# Side-chain changes in a minibinder against a ribosomal protein acetyltransferase

The starting design was an 88-residue helical minibinder modelled against the [ribosomal protein bS18]-alanine N-acetyltransferase from Bacillota.

Target sequence: MRPEDLDRVVEIENSAFLTPWSRSSFEAELRSNSKAHYMVACEGEEVVAYIGAWFIFEEAHITNIAVDSSRRGRGIGDRLLTEFVEYCRARSIKRMTLEVRKSNEVAIRLYKKHDFKTLGVRKGYYTDTGEDALLMWKVL

Starting design: MTIDDYLDRIEELARRMGDRSIEVFVSLVALVRRGASAETLDRYIREAREAVEEAAAMSEEEIEEANRELVDEMDEELRRAGRPPPQA

Binder helix 1 laid Ile3, Leu7 and Glu11 across the target's Trp54, Ile56 and Phe57, while its Asp8 and Glu11 formed salt bridges with target Lys35. Helix 2 covered the target strands bearing His61, Thr97 and Leu135. Helix 4 met the target from Arg122 to Tyr125, and the C-terminal tail reached target Phe17, Thr63 and Ile65.

All structures were computed rather than measured, and each outcome reflects how a structure prediction model rated the variant's interface. Every variant was made from, and compared with, the best design so far, termed the baseline.

## P85S

Pro85 in the binder's tail, which rested against target Tyr125 and Tyr126, was changed to serine. Predicted affinity stayed about the same, and the change was not kept. Ser85 touched both rings and hydrogen-bonded to the Tyr125 backbone, as did binder Arg34. Such bonds replace others made with water, which may explain the lack of gain.

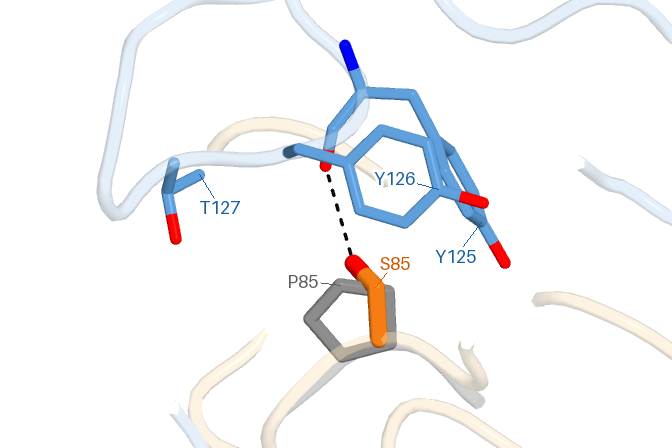
P85S beside target Tyr125, Tyr126 and Thr127, with the old side chain in gray, the new one in orange and target residues in blue. Dashes in these pictures mark polar contacts in a single prediction; some don't hold up in repeat predictions, and the text doesn't count them.

## R33K/P85F

Binder Arg33 in helix 2, which contacted target Trp54 and Thr63 and paired with Glu99, became lysine. Binder Pro85, beside the two target tyrosines, became phenylalanine. The variant ranked better and became the baseline.

Lys33 preserved the Trp54 contact and the Glu99 salt bridge and added a hydrogen bond to the backbone of target Ile62. Phe85 lay against target Tyr125. Lysine's compact charged group may have fitted this site better, and phenylalanine offered a broader nonpolar face, but neither change was tested alone.

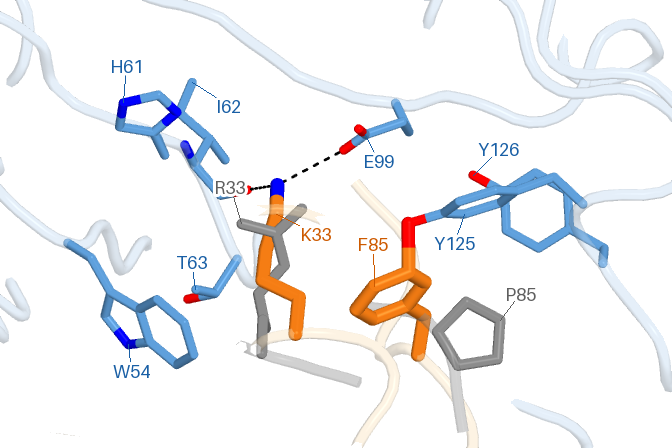
R33K/P85F, with target residues including Trp54, Ile62, Glu99 and Tyr125.

## V26G/K33I

Glycine replaced binder Val26, which sat in helix 2 against target Thr97 and Leu135, and isoleucine replaced Lys33, the partner of target Ile62 and Glu99. The pair underperformed in silico and was discarded.

Gly26 only grazed target Arg122. Ile33 contacted target Trp54 and His61 but could make neither of lysine's polar interactions, and new contacts in the tail did not compensate. Loss of the charge, loss of packing and glycine's tendency to loosen helices could each have contributed.

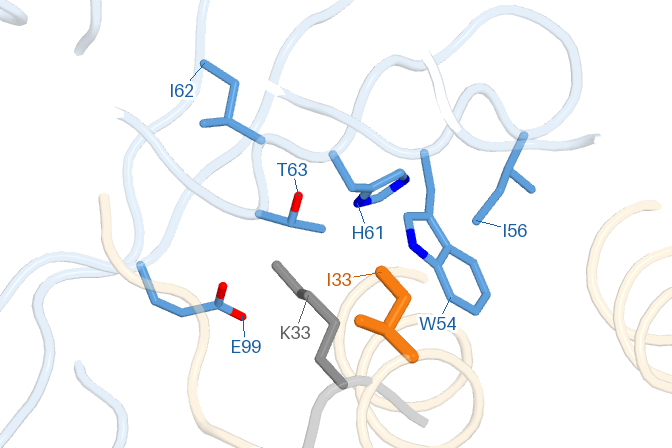
K33I amid target Trp54, His61, Ile62, Thr63 and Glu99.

## I22L/Q87N

In the baseline, Ile22 of helix 2 lightly brushed target Glu59 and Arg95, while Gln87 of the tail touched target Phe17 and hydrogen-bonded to Arg101. Changing them to leucine and asparagine left the ranking essentially unaltered, so the baseline stood.

Leu22 settled against target Arg95, Leu119 and Trp137. Asn87 exchanged the Arg101 bond for hydrogen bonds to target Glu13, Thr19 and the stretch from Thr63 to Ile65. The cost of stripping water from these groups may have offset the richer network.

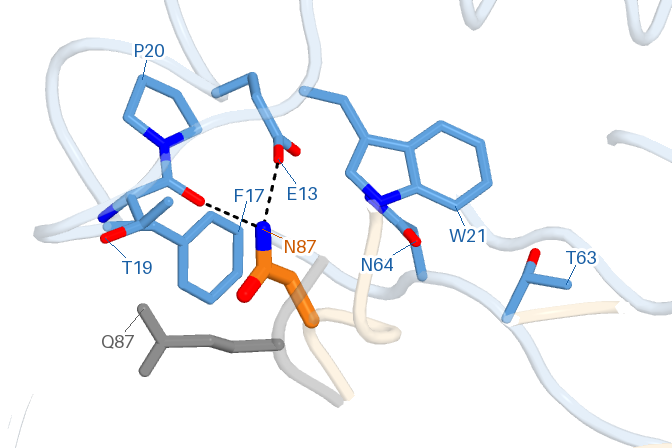
Q87N with target Glu13, Phe17, Thr19, Thr63 and Asn64.

## P86M

Binder Pro86, a tail residue in contact with target Trp21 and Thr63, was changed to methionine. The variant was predicted to bind about as tightly as the baseline and was not retained. Met86 touched the same two residues, suggesting that either nonpolar side chain could serve there.

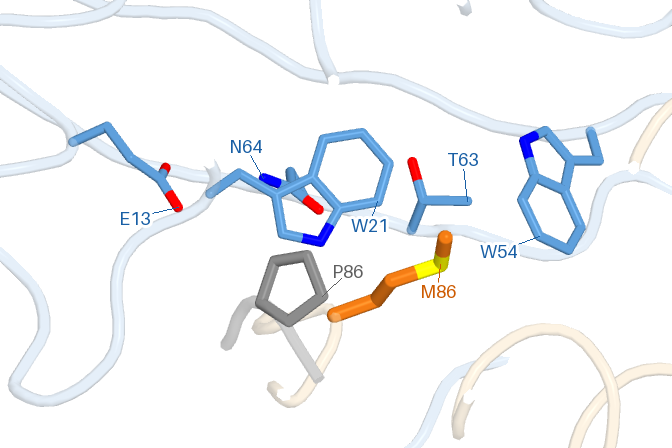
P86M near target Trp21, Thr63 and Asn64.

## V26A

Binder Val26, facing target Thr97 and Leu135, was shortened to alanine. Predicted affinity rose, and the change joined R33K/P85F in the baseline.

Ala26 still reached both partners. Binder Ile22 gained packing against target Glu59 and Thr97, and binder Lys33 against target Thr63, although binder Val29 lost touch with target Ile56. A smaller side chain that favors helices probably let helix 2 seat more closely on the sheet. Unlike the glycine tried earlier, alanine retained a methyl group for packing.

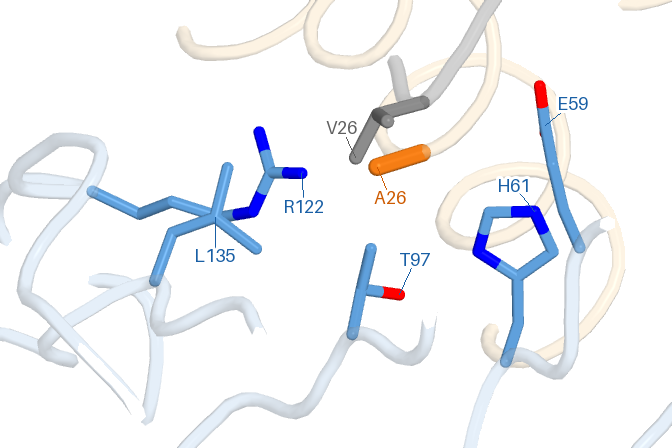
V26A facing target Glu59, His61, Thr97 and Leu135.

## I10R/Q87W

Binder Ile10 in helix 1, in marginal contact with target Ile56, became arginine, and binder Gln87, against target Phe17, became tryptophan. This variant ranked far worse and was dropped.

The binder could not be placed reliably, so no new contacts could be read. Arginine may have disturbed the binder's own packing, or tryptophan may have been too large for a site that accepted glutamine and asparagine. The two effects could not be separated.

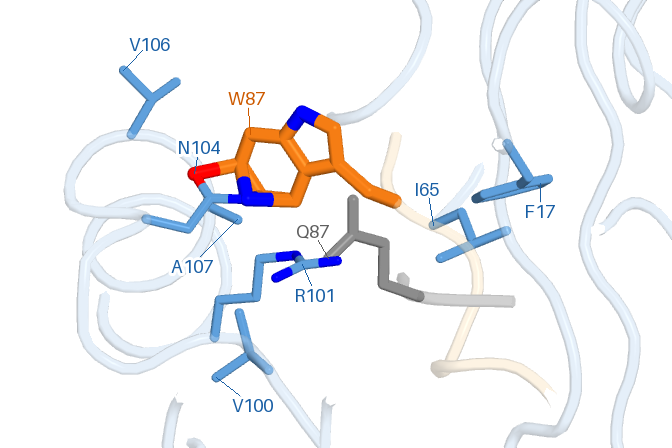
Q87W with target Phe17, Ile65, Arg101 and Asn104.

## I3K/Q87N

Lysine replaced binder Ile3, which leaned on target Trp54 from the start of helix 1, and asparagine replaced Gln87 beside target Phe17. Together they were expected neither to help nor to hurt, and were not kept.

Lys3 maintained the Trp54 contact and formed a salt bridge with target Glu29, while Asn87 again bonded to target Glu13 and Thr19. Lysine's hydrocarbon stem may have stood in for isoleucine, but the added polar contacts brought no evident net benefit.

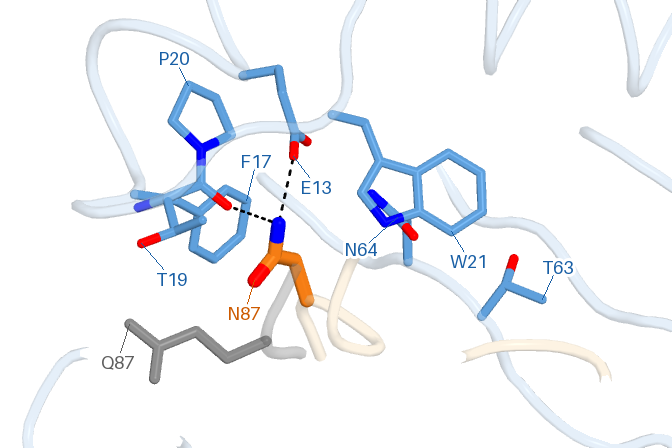
Q87N, from I3K/Q87N, near target Glu13, Phe17, Thr19 and Trp21.

## E23R/Q87N

Binder Glu23 in helix 2, lying across target Leu119 and Leu135, was changed to arginine, again with asparagine replacing Gln87 at target Phe17. The variant ranked level with the baseline, which remained in place. Arg23 kept only the Leu119 contact, and Asn87 made similar bonds to before. With nonpolar partners, the sign of the charge at position 23 probably mattered little.

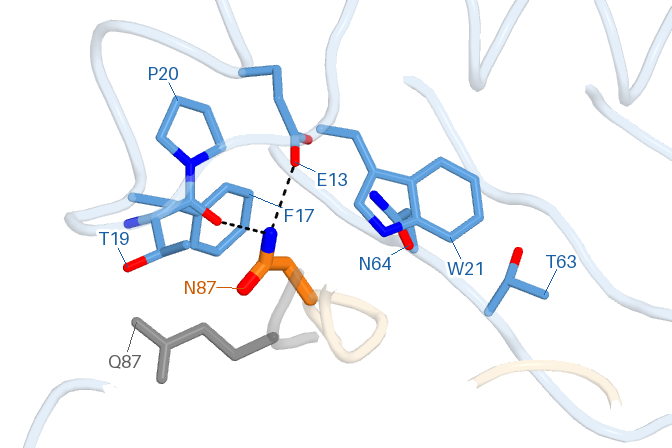
Q87N, from E23R/Q87N, alongside target Glu13, Phe17, Thr19 and Asn64.

## E54A

Binder Glu54 in helix 3 had no consistent contact with the target and was changed to alanine. Predicted affinity hardly moved, and the change was left out. Ala54 was likewise out of steady reach of the target, the likely reason for its lack of effect.

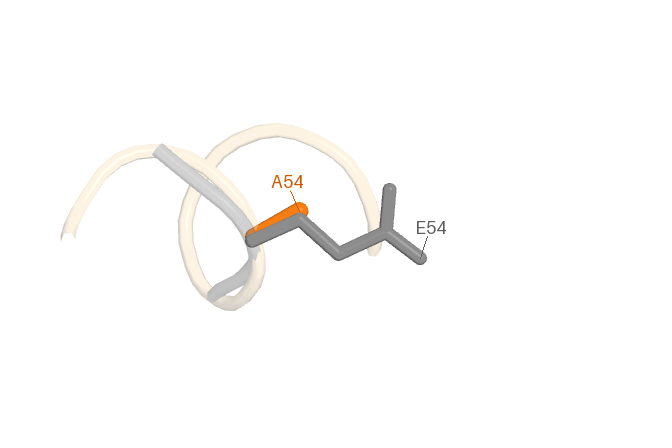
E54A, with no target residue near enough to be drawn.

## F25Y

Binder Phe25 in helix 2, which only skimmed target Glu59 and His61 in the baseline, became tyrosine. The variant was predicted to bind more weakly and was rejected. Tyr25 made the same faint contacts, so these did not explain the loss. One possibility is that the hydroxyl, at the tip of a rigid ring, was held where it found no good partner.

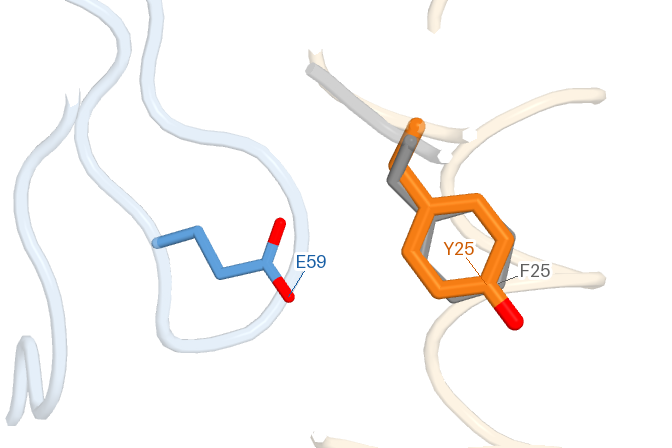
F25Y next to target Glu59.

## A88V

The binder's terminal Ala88, touching target Ile65, was enlarged to valine. It performed comparably in silico, and alanine was retained. Val88 added a main-chain hydrogen bond with Ile65 and contact with target Ala66, but binder Pro84 and Phe85 lost their packing against target Thr19 and Tyr125. The tail appeared to trade contacts at one end for those at the other.

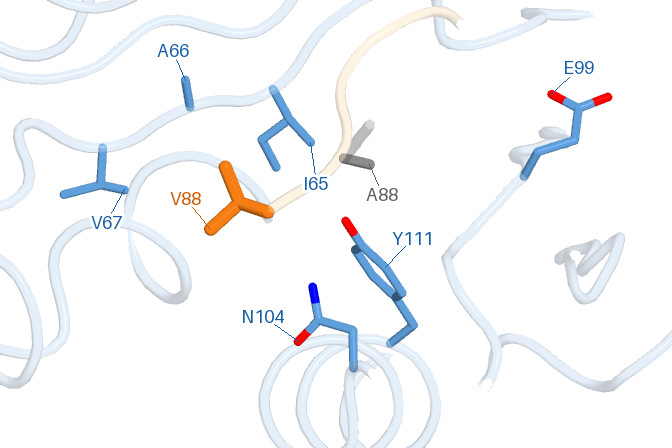
A88V beside target Ile65, Ala66 and Val67.

## L78M/P84L

Binder Leu78 in helix 4, against target Arg122 and Tyr125, became methionine. Binder Pro84, which touched target Thr19 and bonded through its backbone to Trp21, became leucine. The ranking was much the same, and neither change was adopted.

Met78 kept both partners. Leu84 extended to target Tyr126, Thr127 and Asp128 but lost the Trp21 bond. That loss, or greater flexibility in the tail, may have cancelled the wider contact.

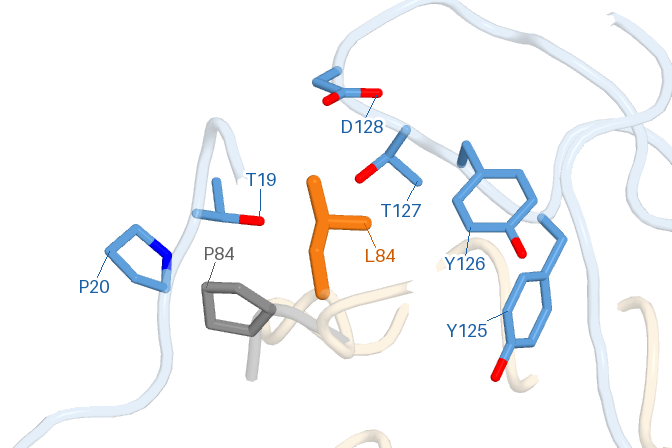
P84L with target Thr19, Tyr126, Thr127 and Asp128.

## D19E

Binder Asp19 in helix 2, salt-bridged to target Arg95, was lengthened to glutamate. Predicted affinity held steady, and the baseline was unchanged. Glu19 lay against target Arg95 and Trp137 without forming the salt bridge, which suggested that this ion pair contributed little.

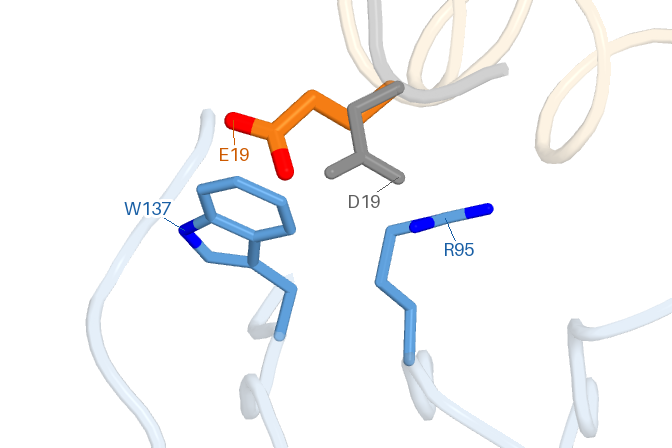
D19E beside target Arg95 and Trp137.

## E11L/F25S

Binder Glu11 paired with target Lys35, contacted Ile56 and Phe57, and hydrogen-bonded to the Phe57 backbone. It became leucine, while binder Phe25, just within reach of target Glu59 and His61, became serine. The variant ranked on a par with the baseline and was not carried forward.

Leu11 kept the nonpolar contacts, and binder Asp4 picked up a salt bridge to target Lys35. Ser25 hydrogen-bonded to target Glu59, which Tyr25 had not done. These replacements may have balanced the losses, although one change could also have masked the other.

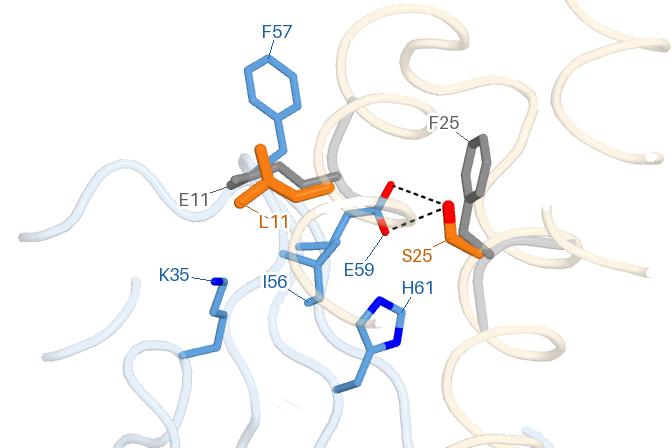
E11L/F25S with target Lys35, Ile56, Phe57, Glu59 and His61.

## D19P

Proline replaced binder Asp19, the salt-bridge partner of target Arg95. The change was expected to make little difference and was not kept. Pro19 still touched Arg95, again suggesting that the charge was dispensable. Proline was probably tolerated because it lay near the start of helix 2, where its missing backbone hydrogen matters least.

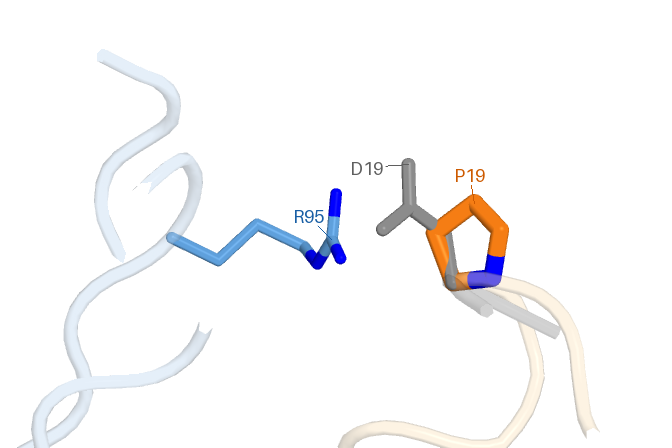
D19P next to target Arg95.

## V29H

Binder Val29 in helix 2, nestled against target Trp54 and His61, was changed to histidine. Predicted affinity fell sharply, and valine was retained.

His29 kept only the His61 contact, and the binder shifted on the target. Despite new polar contacts elsewhere, binder Ile3 left target Trp54, and binder Asp4 lost its hydrogen bonds to target Ser34. The larger, more polar ring probably could not fit the space that valine had filled.

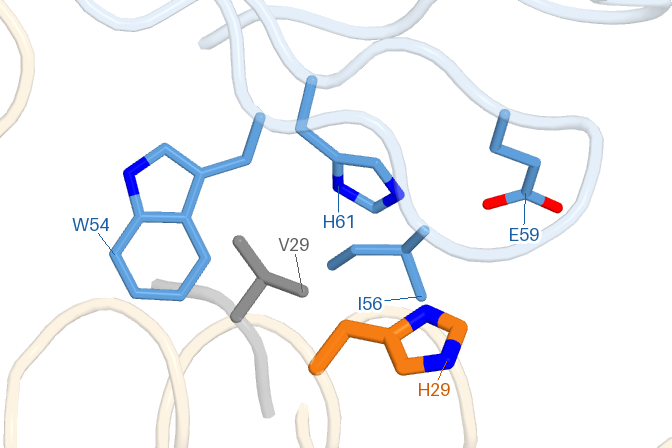
V29H among target Trp54, Ile56, Glu59 and His61.

## V26A/R33K/P85F

The best design overall carried V26A/R33K/P85F. It ranked better than the starting design, and its interface was predicted with confidence.

Final design: MTIDDYLDRIEELARRMGDRSIEVFASLVALVKRGASAETLDRYIREAREAVEEAAAMSEEEIEEANRELVDEMDEELRRAGRPFPQA

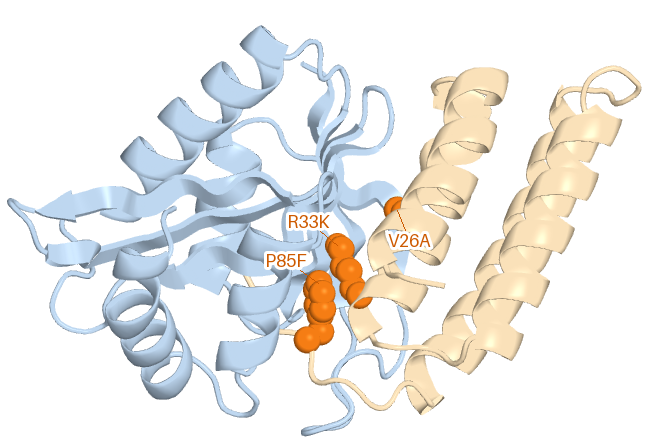
The final complex, with the target in pale blue, the binder in pale orange and side chains that differ from the start as orange spheres.

The predictions favored a helix 2 seated closely on the target's sheet. Alanine at binder position 26, over target Thr97 and Leu135, was the only change to improve the ranking alone. Position 29 appeared to need a compact nonpolar residue such as valine against target Trp54 and His61. Lysine at 33, reaching target Glu99 and the Ile62 backbone, was favored jointly with phenylalanine at 85 against target Tyr125.

Around this center, the modelled interface retained the nonpolar contacts of helix 1 with target Trp54, Ile56 and Phe57, and acidic partners for target Lys35 and Arg122. Binder positions 19, 54, 86 and 88 tolerated the single changes tried, and extra hydrogen bonds in the tail did not reliably improve the ranking.

The predictions argued against histidine at binder position 29, tyrosine at 25, and the pairs V26G/K33I and I10R/Q87W. Overall, they favored small nonpolar side chains at 26 and 29, a positive charge at 33, and a tail that kept a modestly sized residue beside target Phe17.